The target is a YciI family protein from Bacteroidota.

Target sequence: MKEFMLLIRTQGDHLAELSPEQQQQHLKKVMTYMGGLMQSGKLNSAQPLDMEGVIISGAAGKLKDGPFNETKEVIAGYFLVQANSLEEAIQIAKENPVFEDGTGARIEVRPIKVMEGING

Starting nanobody, numbered sequentially along the chain: QVQLQESGGGLVQAGGSLRLSCTVSGRTLSIASMGWFRQAAGKGREFVAAMHWSIDFTYHTDSVKGRFTISKDSAKNTMYLQMNSLKPEDTAVYYCAHWRNPYTFGNINKVDNWGQGTQVTVSS

Backbone model:
């Protein structure tokens, strides 16, 4: 199997407009989704990310920190999954509960680059 | 700061039942996931079941689904693992585990706190 990064991109804090009950239902769906991937050996890692952050840019000796969220889209979290192909990774991404809340979410699916002598 | 203490292990015949307890002390678990792992002699520690302390979520691995049930008693700050229809392959040291981040439940490398373990032995 190969590794794929799923970057969860949302319009701001996608949970902020949900009721407490809807937030609990969303968390339950995410944990169920993760449980299925864990059981089939397809989930290597996942983490939510806070809404706060800083972008550091520029060159050595001239680095700047800049505004985070100049657009409303943020990376809300990631899943690192194993799949036999990009097509399978795409199907895993389509099943993510983030699409069920109508939040304008996007998932960026990227194969992990294998580099000889680094990834084995 | 969170401390976990297992109890309820022992020797039981195949087909029998045991209930494990994990008593939690320290900080509140209102946003935490809790669960059970087991480790057979000479093997790695493997995930068994998990729950969320505040929402209605439980998860059991396929090898125990239908036989084991994770639950809690919030008044006693205690998590349980009811183990029915026990098999010799269920013999292991059972550990309770705590994840501060519910998105990492089941991940052995992200466990924030472990209990000391309780031995379960299932004879044929």
């Amino acid at each position: 199997m190969k590794e794929f990064m799923l970057l969860i991109r949302t319009q701001g804090d996608h949970l902020a407009e949900l009721s407490p009950e809807q937030q609990q239902q969303h968390l339950k769906k995410v944990m169920t989704y993760m449980g299925g991937l864990m059981q089939s050996g397809k989930l290597n890692s996942a983490q939510p990310l806070d809404m706060e952050g800083v972008i550091i840019s520029g060159a050595a000796g001239k680095l700047k920190d800049g505004p985070f969220n100049e657009t409303k889209e943020v990376i809300a979290g990631y899943f690192l999954v194993q799949a036999n192909s990009l097509e399978e990774a795409i199907q895993i991404a389509k099943e993510n509960p983030v699409f069920e809340d109508g939040t304008g979410a996007r998932i960026e699916v990227r194969p992990i680059k294998v580099m000889e002598g680094i990834n084995g | 700061q969170v401390q976990l203490q297992e109890s309820g292990g022992g020797l039981v015949q195949a087909g029998g039942s045991l209930r494990l307890s994990c008593t939690v002390s320290g900080r509140t678990l209102s946003i935490a996931s809790m669960g059970w792992f087991r480790q057979a002699a000479g093997k790695g520690r493997e995930f068994v079941a998990a729950m969320h302390w505040s929402i209605d979520f439980t998860y059991h691995t396929d090898s125990v689904k239908g036989r084991f049930t994770i639950s809690k008693d919030s008044a006693k700050n205690t998590m349980y693992l009811q183990m029915n229809s026990l098999k010799p392959e269920d013999t292991a040291v059972y550990y309770c585990a705590h994840w501060r981040n519910p998105y990492t439940f089941g991940n052995i490398n992200k466990v924030d706190n472990w209990g000391q373990g309780t031995q379960v032995t299932v004879s044929s």

All structures and effects on binding described here are computed predictions, not measurements.

## Step 1: Ile55 and Tyr59

What happens when the nanobody's CDR2 loop takes Ile55Leu and Tyr59Ala?

Prediction: Expected affinity falls sharply, and the starting design remains the parent. Its Ile55 rests against target Gln24, Leu27 and Lys28, while its Tyr59 hydrogen-bonds to target Gln39 and the Gly35 backbone. The variant cannot be placed reliably. Alanine cannot make those bonds and leucine branches differently, so either mutation could be responsible.

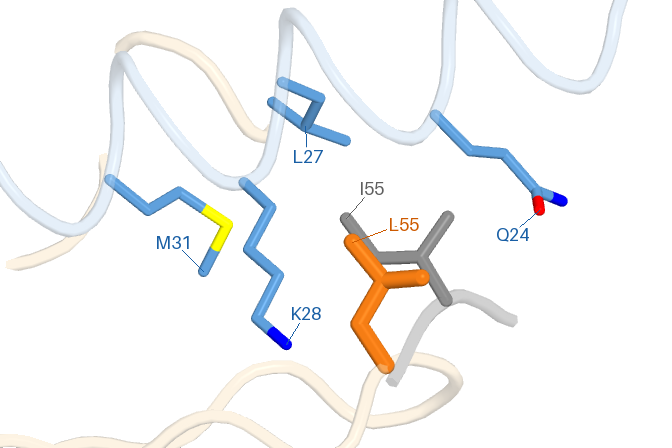
Ile55Leu beside target Gln24, Leu27, Lys28 and Met31, with the old side chain gray, the new one orange and target residues blue. Throughout, dashed lines are the polar contacts of just the one model drawn; the text counts only contacts that most of the models share.

## Step 2: Phe57 and Gly106

How does the binder fare with Phe57Leu in CDR2 and Gly106Asp in CDR3?

Prediction: The pair is expected to reduce affinity greatly. In the parent, Phe57 lies against target Met31, and Gly106 only grazes target Met38. No dependable binding mode emerges for the variant. Losing the ring may loosen the packing, or a charge may be unwelcome beside a nonpolar methionine.

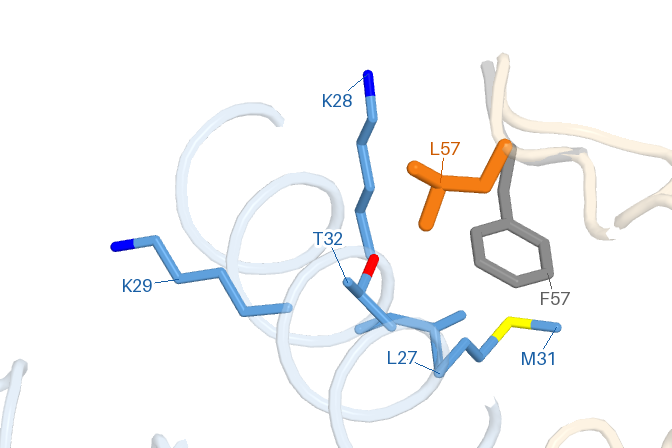
Phe57Leu, overlaid on the parent's pose, with target Leu27, Lys28, Met31 and Thr32.

## Step 3: Asn101, Pro102 and Phe105

What follows from combining Asn101Ser, Pro102Gly and Phe105His in CDR3?

Prediction: Modelled affinity drops steeply, and the binder's placement becomes uncertain. The parent's Asn101 hydrogen-bonds to target Gln47, its Pro102 touches target Met31, and its Phe105 covers target Met31, Met34 and Met38. A shorter side chain, a looser backbone and a more polar ring could each contribute.

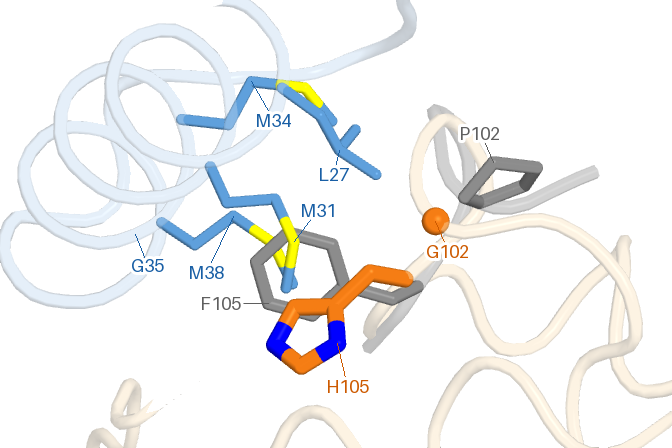
Phe105His and Pro102Gly with target Leu27, Met31, Met34 and Met38.

## Step 4: Asp56 and Phe57

What do the neighboring CDR2 mutations Asp56Asn and Phe57Ile do?

Prediction: A large loss of affinity is expected. The parent's Asp56 forms a salt bridge and a backbone hydrogen bond with target Lys28, beside the Phe57 ring that meets target Met31. Asparagine removes the charge and isoleucine removes the ring. Either loss might matter, but the new complex is too uncertain to interpret.

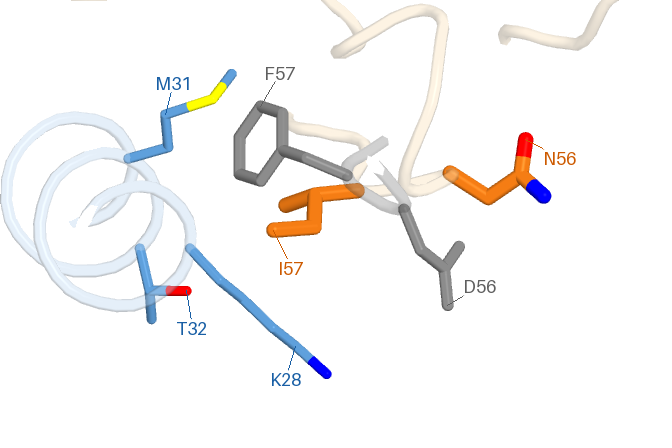
Phe57Ile and Asp56Asn with target Lys28, Met31 and Thr32.

## Step 5: Phe57

What if the binder's ring gains a hydroxyl through Phe57Tyr?

Prediction: Computed affinity rises, and this variant becomes the parent. Tyr57 keeps the contact with target Met31, hydrogen-bonds to that residue's backbone and also reaches target Thr32. Nearby, binder Tyr59 trades its bond to target Gly35 for contact with Met38, and binder Pro102 leaves target Met31. Tyrosine probably suits this helix because it adds a polar anchor while preserving aromatic packing.

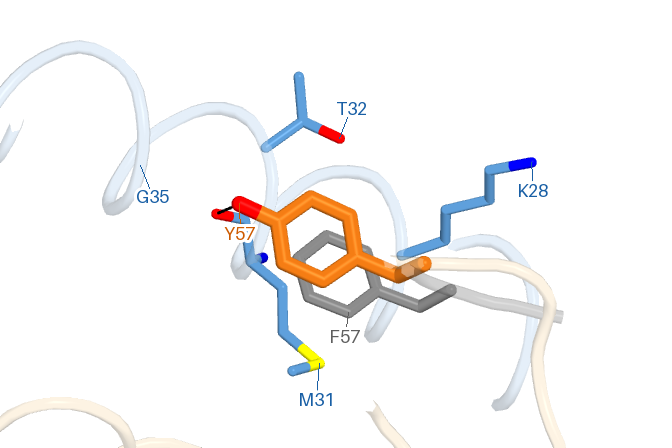
Phe57Tyr with target Lys28, Met31, Thr32 and Gly35.

## Step 6: Tyr103

And what if a CDR3 ring loses its hydroxyl through Tyr103Phe?

Prediction: This mutation is expected to reduce affinity severely. The parent's Tyr103 sits against target Leu27, Val30 and Pro48, whereas the variant has no trustworthy placement. The hydroxyl had no identified hydrogen bond to the target, so the contacts do not explain the loss.

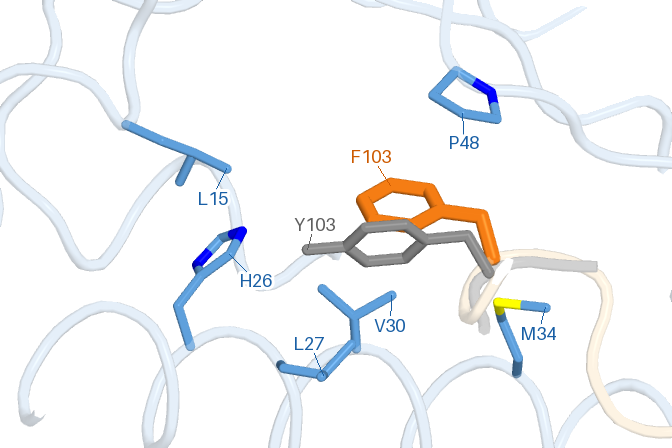
Tyr103Phe with target Leu27, Val30, Met34 and Pro48.

## Step 7: Asn101

How does Asn101Asp, which adds a charge to CDR3 with little change in shape, affect binding?

Prediction: Modelled affinity falls far below the parent's. Asn101 lay against target Pro48, but aspartate only skims Gln47 and Pro48. CDR2 contacts shift too: binder His52 and Ile55 lose target Leu27, and binder Tyr57 moves its hydrogen bonding from target Met31 to Thr32. A carboxylate may be poorly accommodated beside this uncharged stretch of strand.

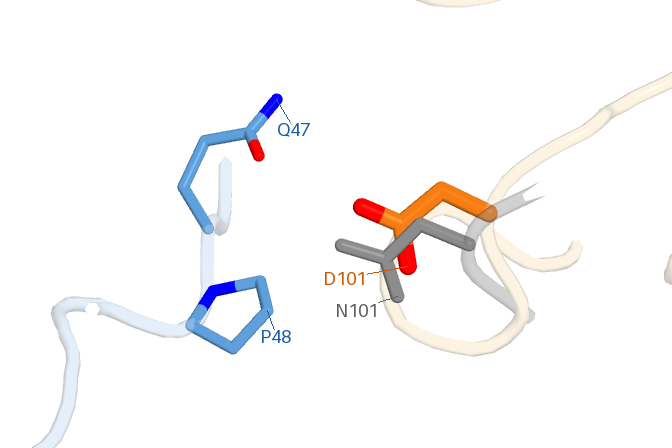
Asn101Asp with target Gln47 and Pro48.

## Step 8: Thr104

What does aspartate do further along CDR3, as Thr104Asp?

Prediction: Expected affinity declines sharply. Thr104 only brushed target Ala46 and Gln47, while Asp104 hydrogen-bonds to Gln47, and binder Tyr103 gains contacts nearby. However, binder Tyr59 and Asp62 lose interactions with target Gln39, and binder Phe105 loses target Met34. The new bond seems to come at the expense of the fit along the helix.

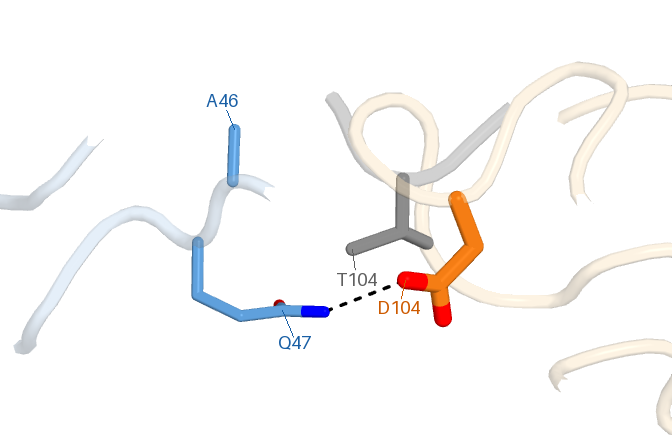
Thr104Asp with target Ala46 and Gln47.

## Step 9: Asp56

What comes of Asp56Phe, which exchanges an acid in CDR2 for an aromatic ring?

Prediction: Affinity is expected to fall a long way. In this parent, the backbone of Asp56 hydrogen-bonds to target Lys28. The variant's contacts cannot be assigned with confidence, but a bulky nonpolar group is plausibly a poorer neighbor for lysine than a small acid is.

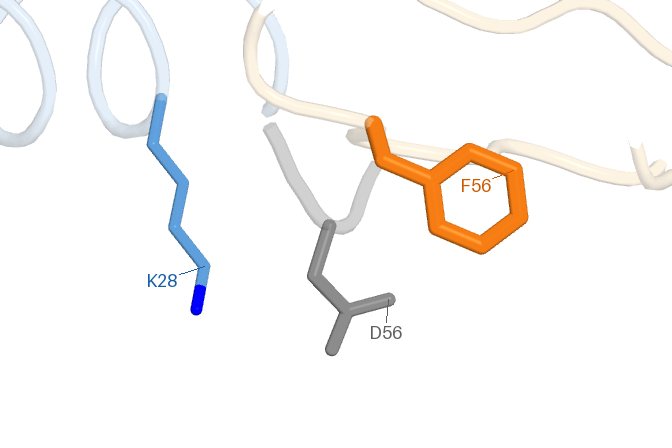
Asp56Phe with target Lys28.

## Step 10: Ile108 and Lys110

Do Ile108Glu and Lys110Arg, late in CDR3, change anything?

Prediction: Together they are expected to enhance affinity, and both join Tyr57 in the parent. Binder position 108 has no persistent target contact before or after, and Arg110 grazes target Gln47 just as lysine did. The contacts do not explain the gain, and neither mutation can be credited alone.

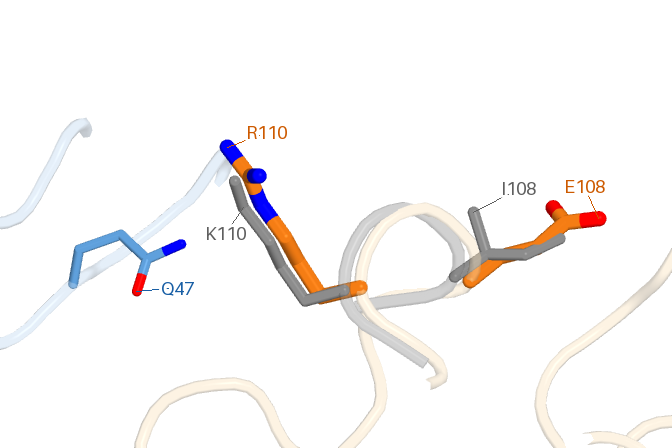
Lys110Arg and Ile108Glu with target Gln47.

## Step 11: Asp56, Thr104 and Arg110

How do Asp56Tyr, Thr104Asn and Arg110Gln act together?

Prediction: Computed affinity drops heavily. Binder Tyr56 retains the backbone bond to target Lys28, and binder Asn104 and Gln110 turn glancing contacts with target Gln47 into hydrogen bonds. Those contacts alone would not suggest a loss. Removing the acid near Lys28 may be costly, and new bonds can bring little when they merely replace bonds to water.

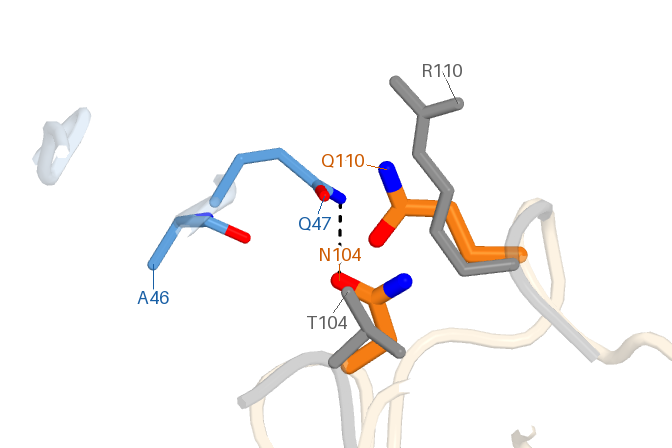
Thr104Asn and Arg110Gln with target Ala46 and Gln47.

## Step 12: Tyr57 and Thr104

What if Tyr57Ser takes a ring from CDR2 while Thr104Tyr adds one to CDR3?

Prediction: The combination is expected to reduce affinity greatly, and no reliable complex emerges. Serine is probably too short to reproduce binder Tyr57's packing against target Met31 and Thr32. Tyrosine at 104 may also crowd target Ala46 and Gln47, which threonine touched only lightly.

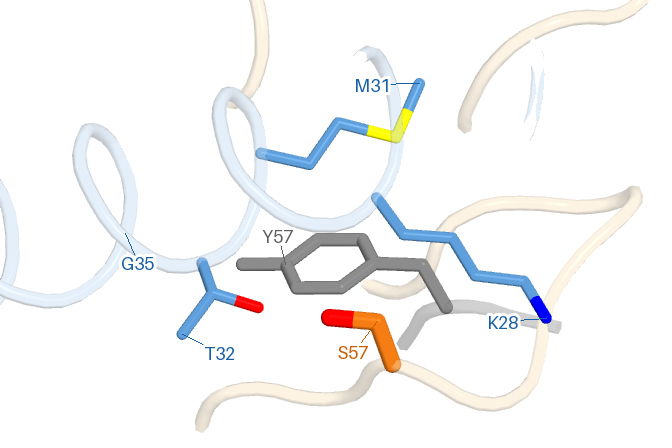
Tyr57Ser with target Lys28, Met31, Thr32 and Gly35.

## Step 13: Leu29, Ser33 and Tyr103

What results from Leu29Glu and Ser33Val in CDR1, together with Tyr103Ile in CDR3?

Prediction: Modelled affinity rises, and all three mutations pass into the parent. Where Tyr103 met target Leu27, Val30 and Pro48, Ile103 nestles against Met34, Ala46, Gln47 and Pro48. Binder position 29 still lacks a lasting contact, and 33 still just skims target Met31. Elsewhere, binder Asp62 gains a backbone bond to target Gln39, while binder His52 loses target Leu27. Compact isoleucine may fit better between helix and strand, though the CDR1 mutations could contribute too.

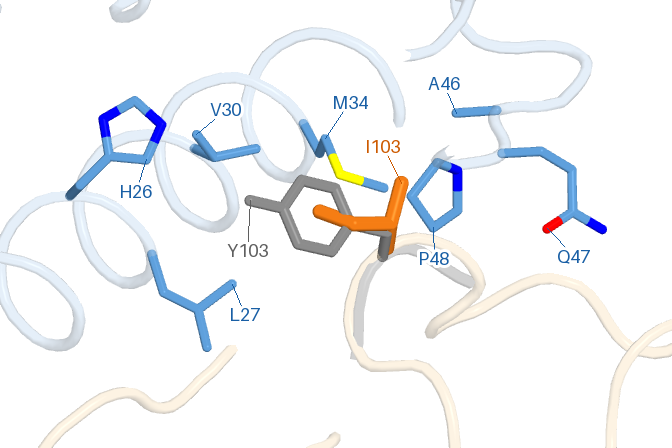
Tyr103Ile with target Leu27, Val30, Met34, Ala46, Gln47 and Pro48.

## Step 14: Tyr57, Tyr59 and Pro102

Where do Tyr57Phe, Tyr59Thr and Pro102Asp take the design?

Prediction: Expected affinity falls steeply. Binder Phe57 still touches target Met31 but lacks tyrosine's hydrogen bond and its contacts with Lys28 and Thr32. Binder Thr59 no longer reaches target Gly35 and Met38, although Asp102 keeps proline's contact with target Leu27. The salt bridge to target Lys28 and a backbone bond to Gln39 also disappear. Thinner coverage of the helix is a likely cause.

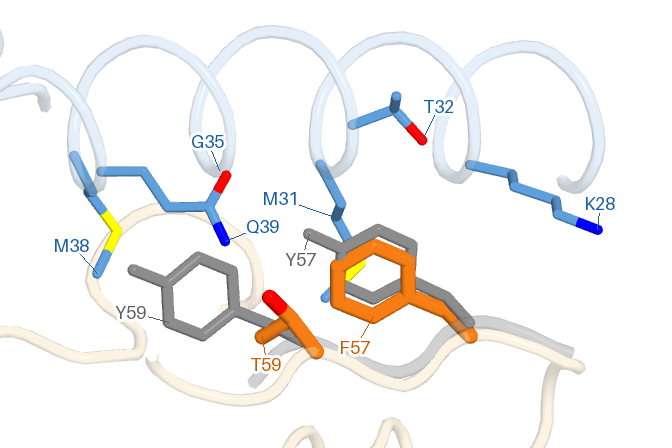
Tyr57Phe and Tyr59Thr with target Lys28, Met31, Thr32, Gly35, Met38 and Gln39.

## Step 15: Asn101, Ile103 and Phe105

How does CDR3 respond to Asn101Tyr, Ile103Phe and Phe105Tyr?

Prediction: The set is expected to reduce affinity. Binder Phe103 adds contact with target Val30, and binder Tyr105 keeps its methionine contacts while hydrogen-bonding to the backbone of target Met31 and Gly35. Yet binder Tyr101 gives up asparagine's hold on target Gln47 and Pro48, and the salt bridge to target Lys28 is lost. These losses appear to outweigh the additions.

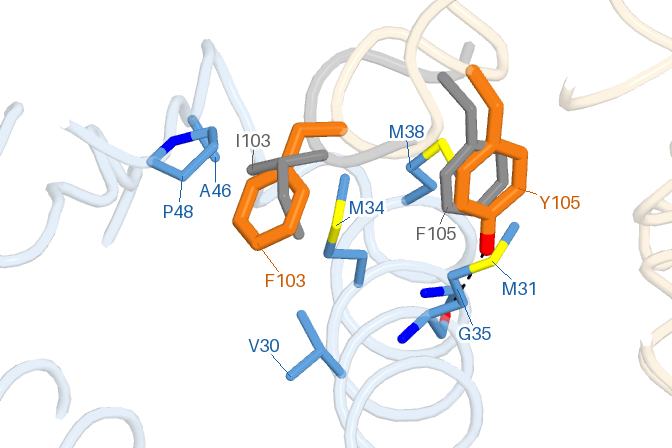
Ile103Phe and Phe105Tyr with target Val30, Met31, Met34, Gly35, Met38 and Pro48.

## Step 16: Ile55 and Phe105

What about Ile55Met and Phe105Leu, which keep both binder positions hydrophobic?

Prediction: Computed affinity falls sharply, so the parent is retained. Its Ile55 fits against target Gln24, Leu27 and Lys28, and its Phe105 spans target Met31, Met34 and Met38. The variant's position on the target is uncertain. Shape, as well as hydrophobicity, probably matters at one or both sites.

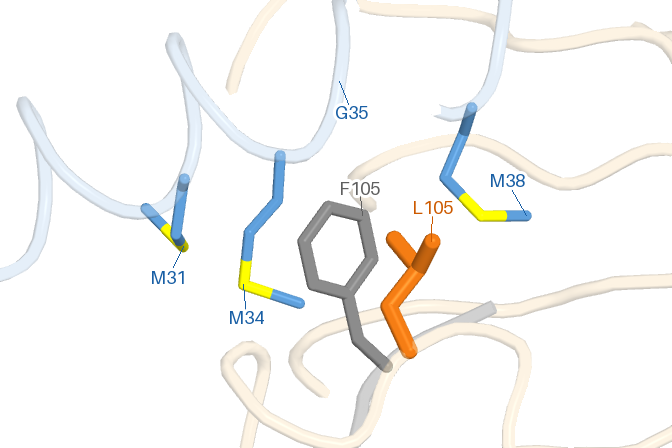
Phe105Leu with target Met31, Met34, Gly35 and Met38.

## What the predictions favor

The best design comes from step 13 and carries Leu29Glu, Ser33Val, Phe57Tyr, Tyr103Ile, Ile108Glu and Lys110Arg. Its interface is modelled with confidence, and its predicted affinity is far above that of the starting nanobody.

Final sequence: QVQLQESGGGLVQAGGSLRLSCTVSGRTESIAVMGWFRQAAGKGREFVAAMHWSIDYTYHTDSVKGRFTISKDSAKNTMYLQMNSLKPEDTAVYYCAHWRNPITFGNENRVDNWGQGTQVTVSS

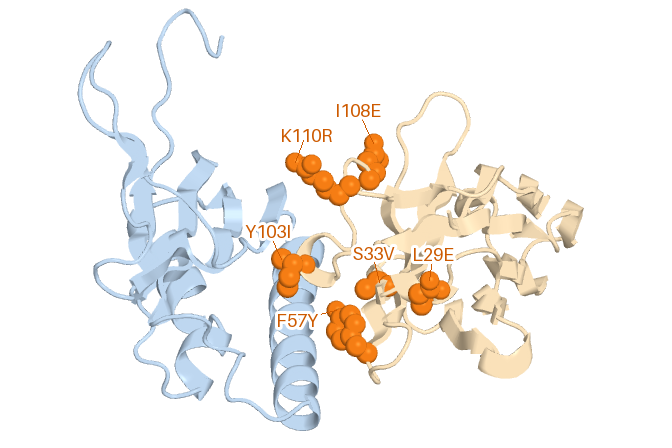
The final complex, with the target pale blue, the binder pale orange and side chains that differ from the start as orange spheres.

The predictions favor a binder that covers the target's methionine-rich helix with well-fitted nonpolar side chains. Binder Phe105 lies across target Met31, Met34 and Met38, supported by the binder's Phe47, His52, Ile55 and Tyr59 along the same helix. Tyrosine at binder position 57, offering both a ring and a hydrogen bond, is the only gain traced to a single mutation. Isoleucine at 103 links the helix to the neighboring strand, though it was favored only as part of a group.

Around this core, the preferred binder has polar anchors: Asp56 for target Lys28, framework residues 60 to 62 for target Gln39, and neutral Asn101 for target Gln47 and Pro48.

The predictions argue directly against Asp56Phe, Asn101Asp, Tyr103Phe and Thr104Asp, and against the combinations that put smaller side chains at binder positions 57, 59 or 105. They also discourage pursuing extra hydrogen bonds to target Gln47 or the helix backbone at the cost of existing packing and charge pairing.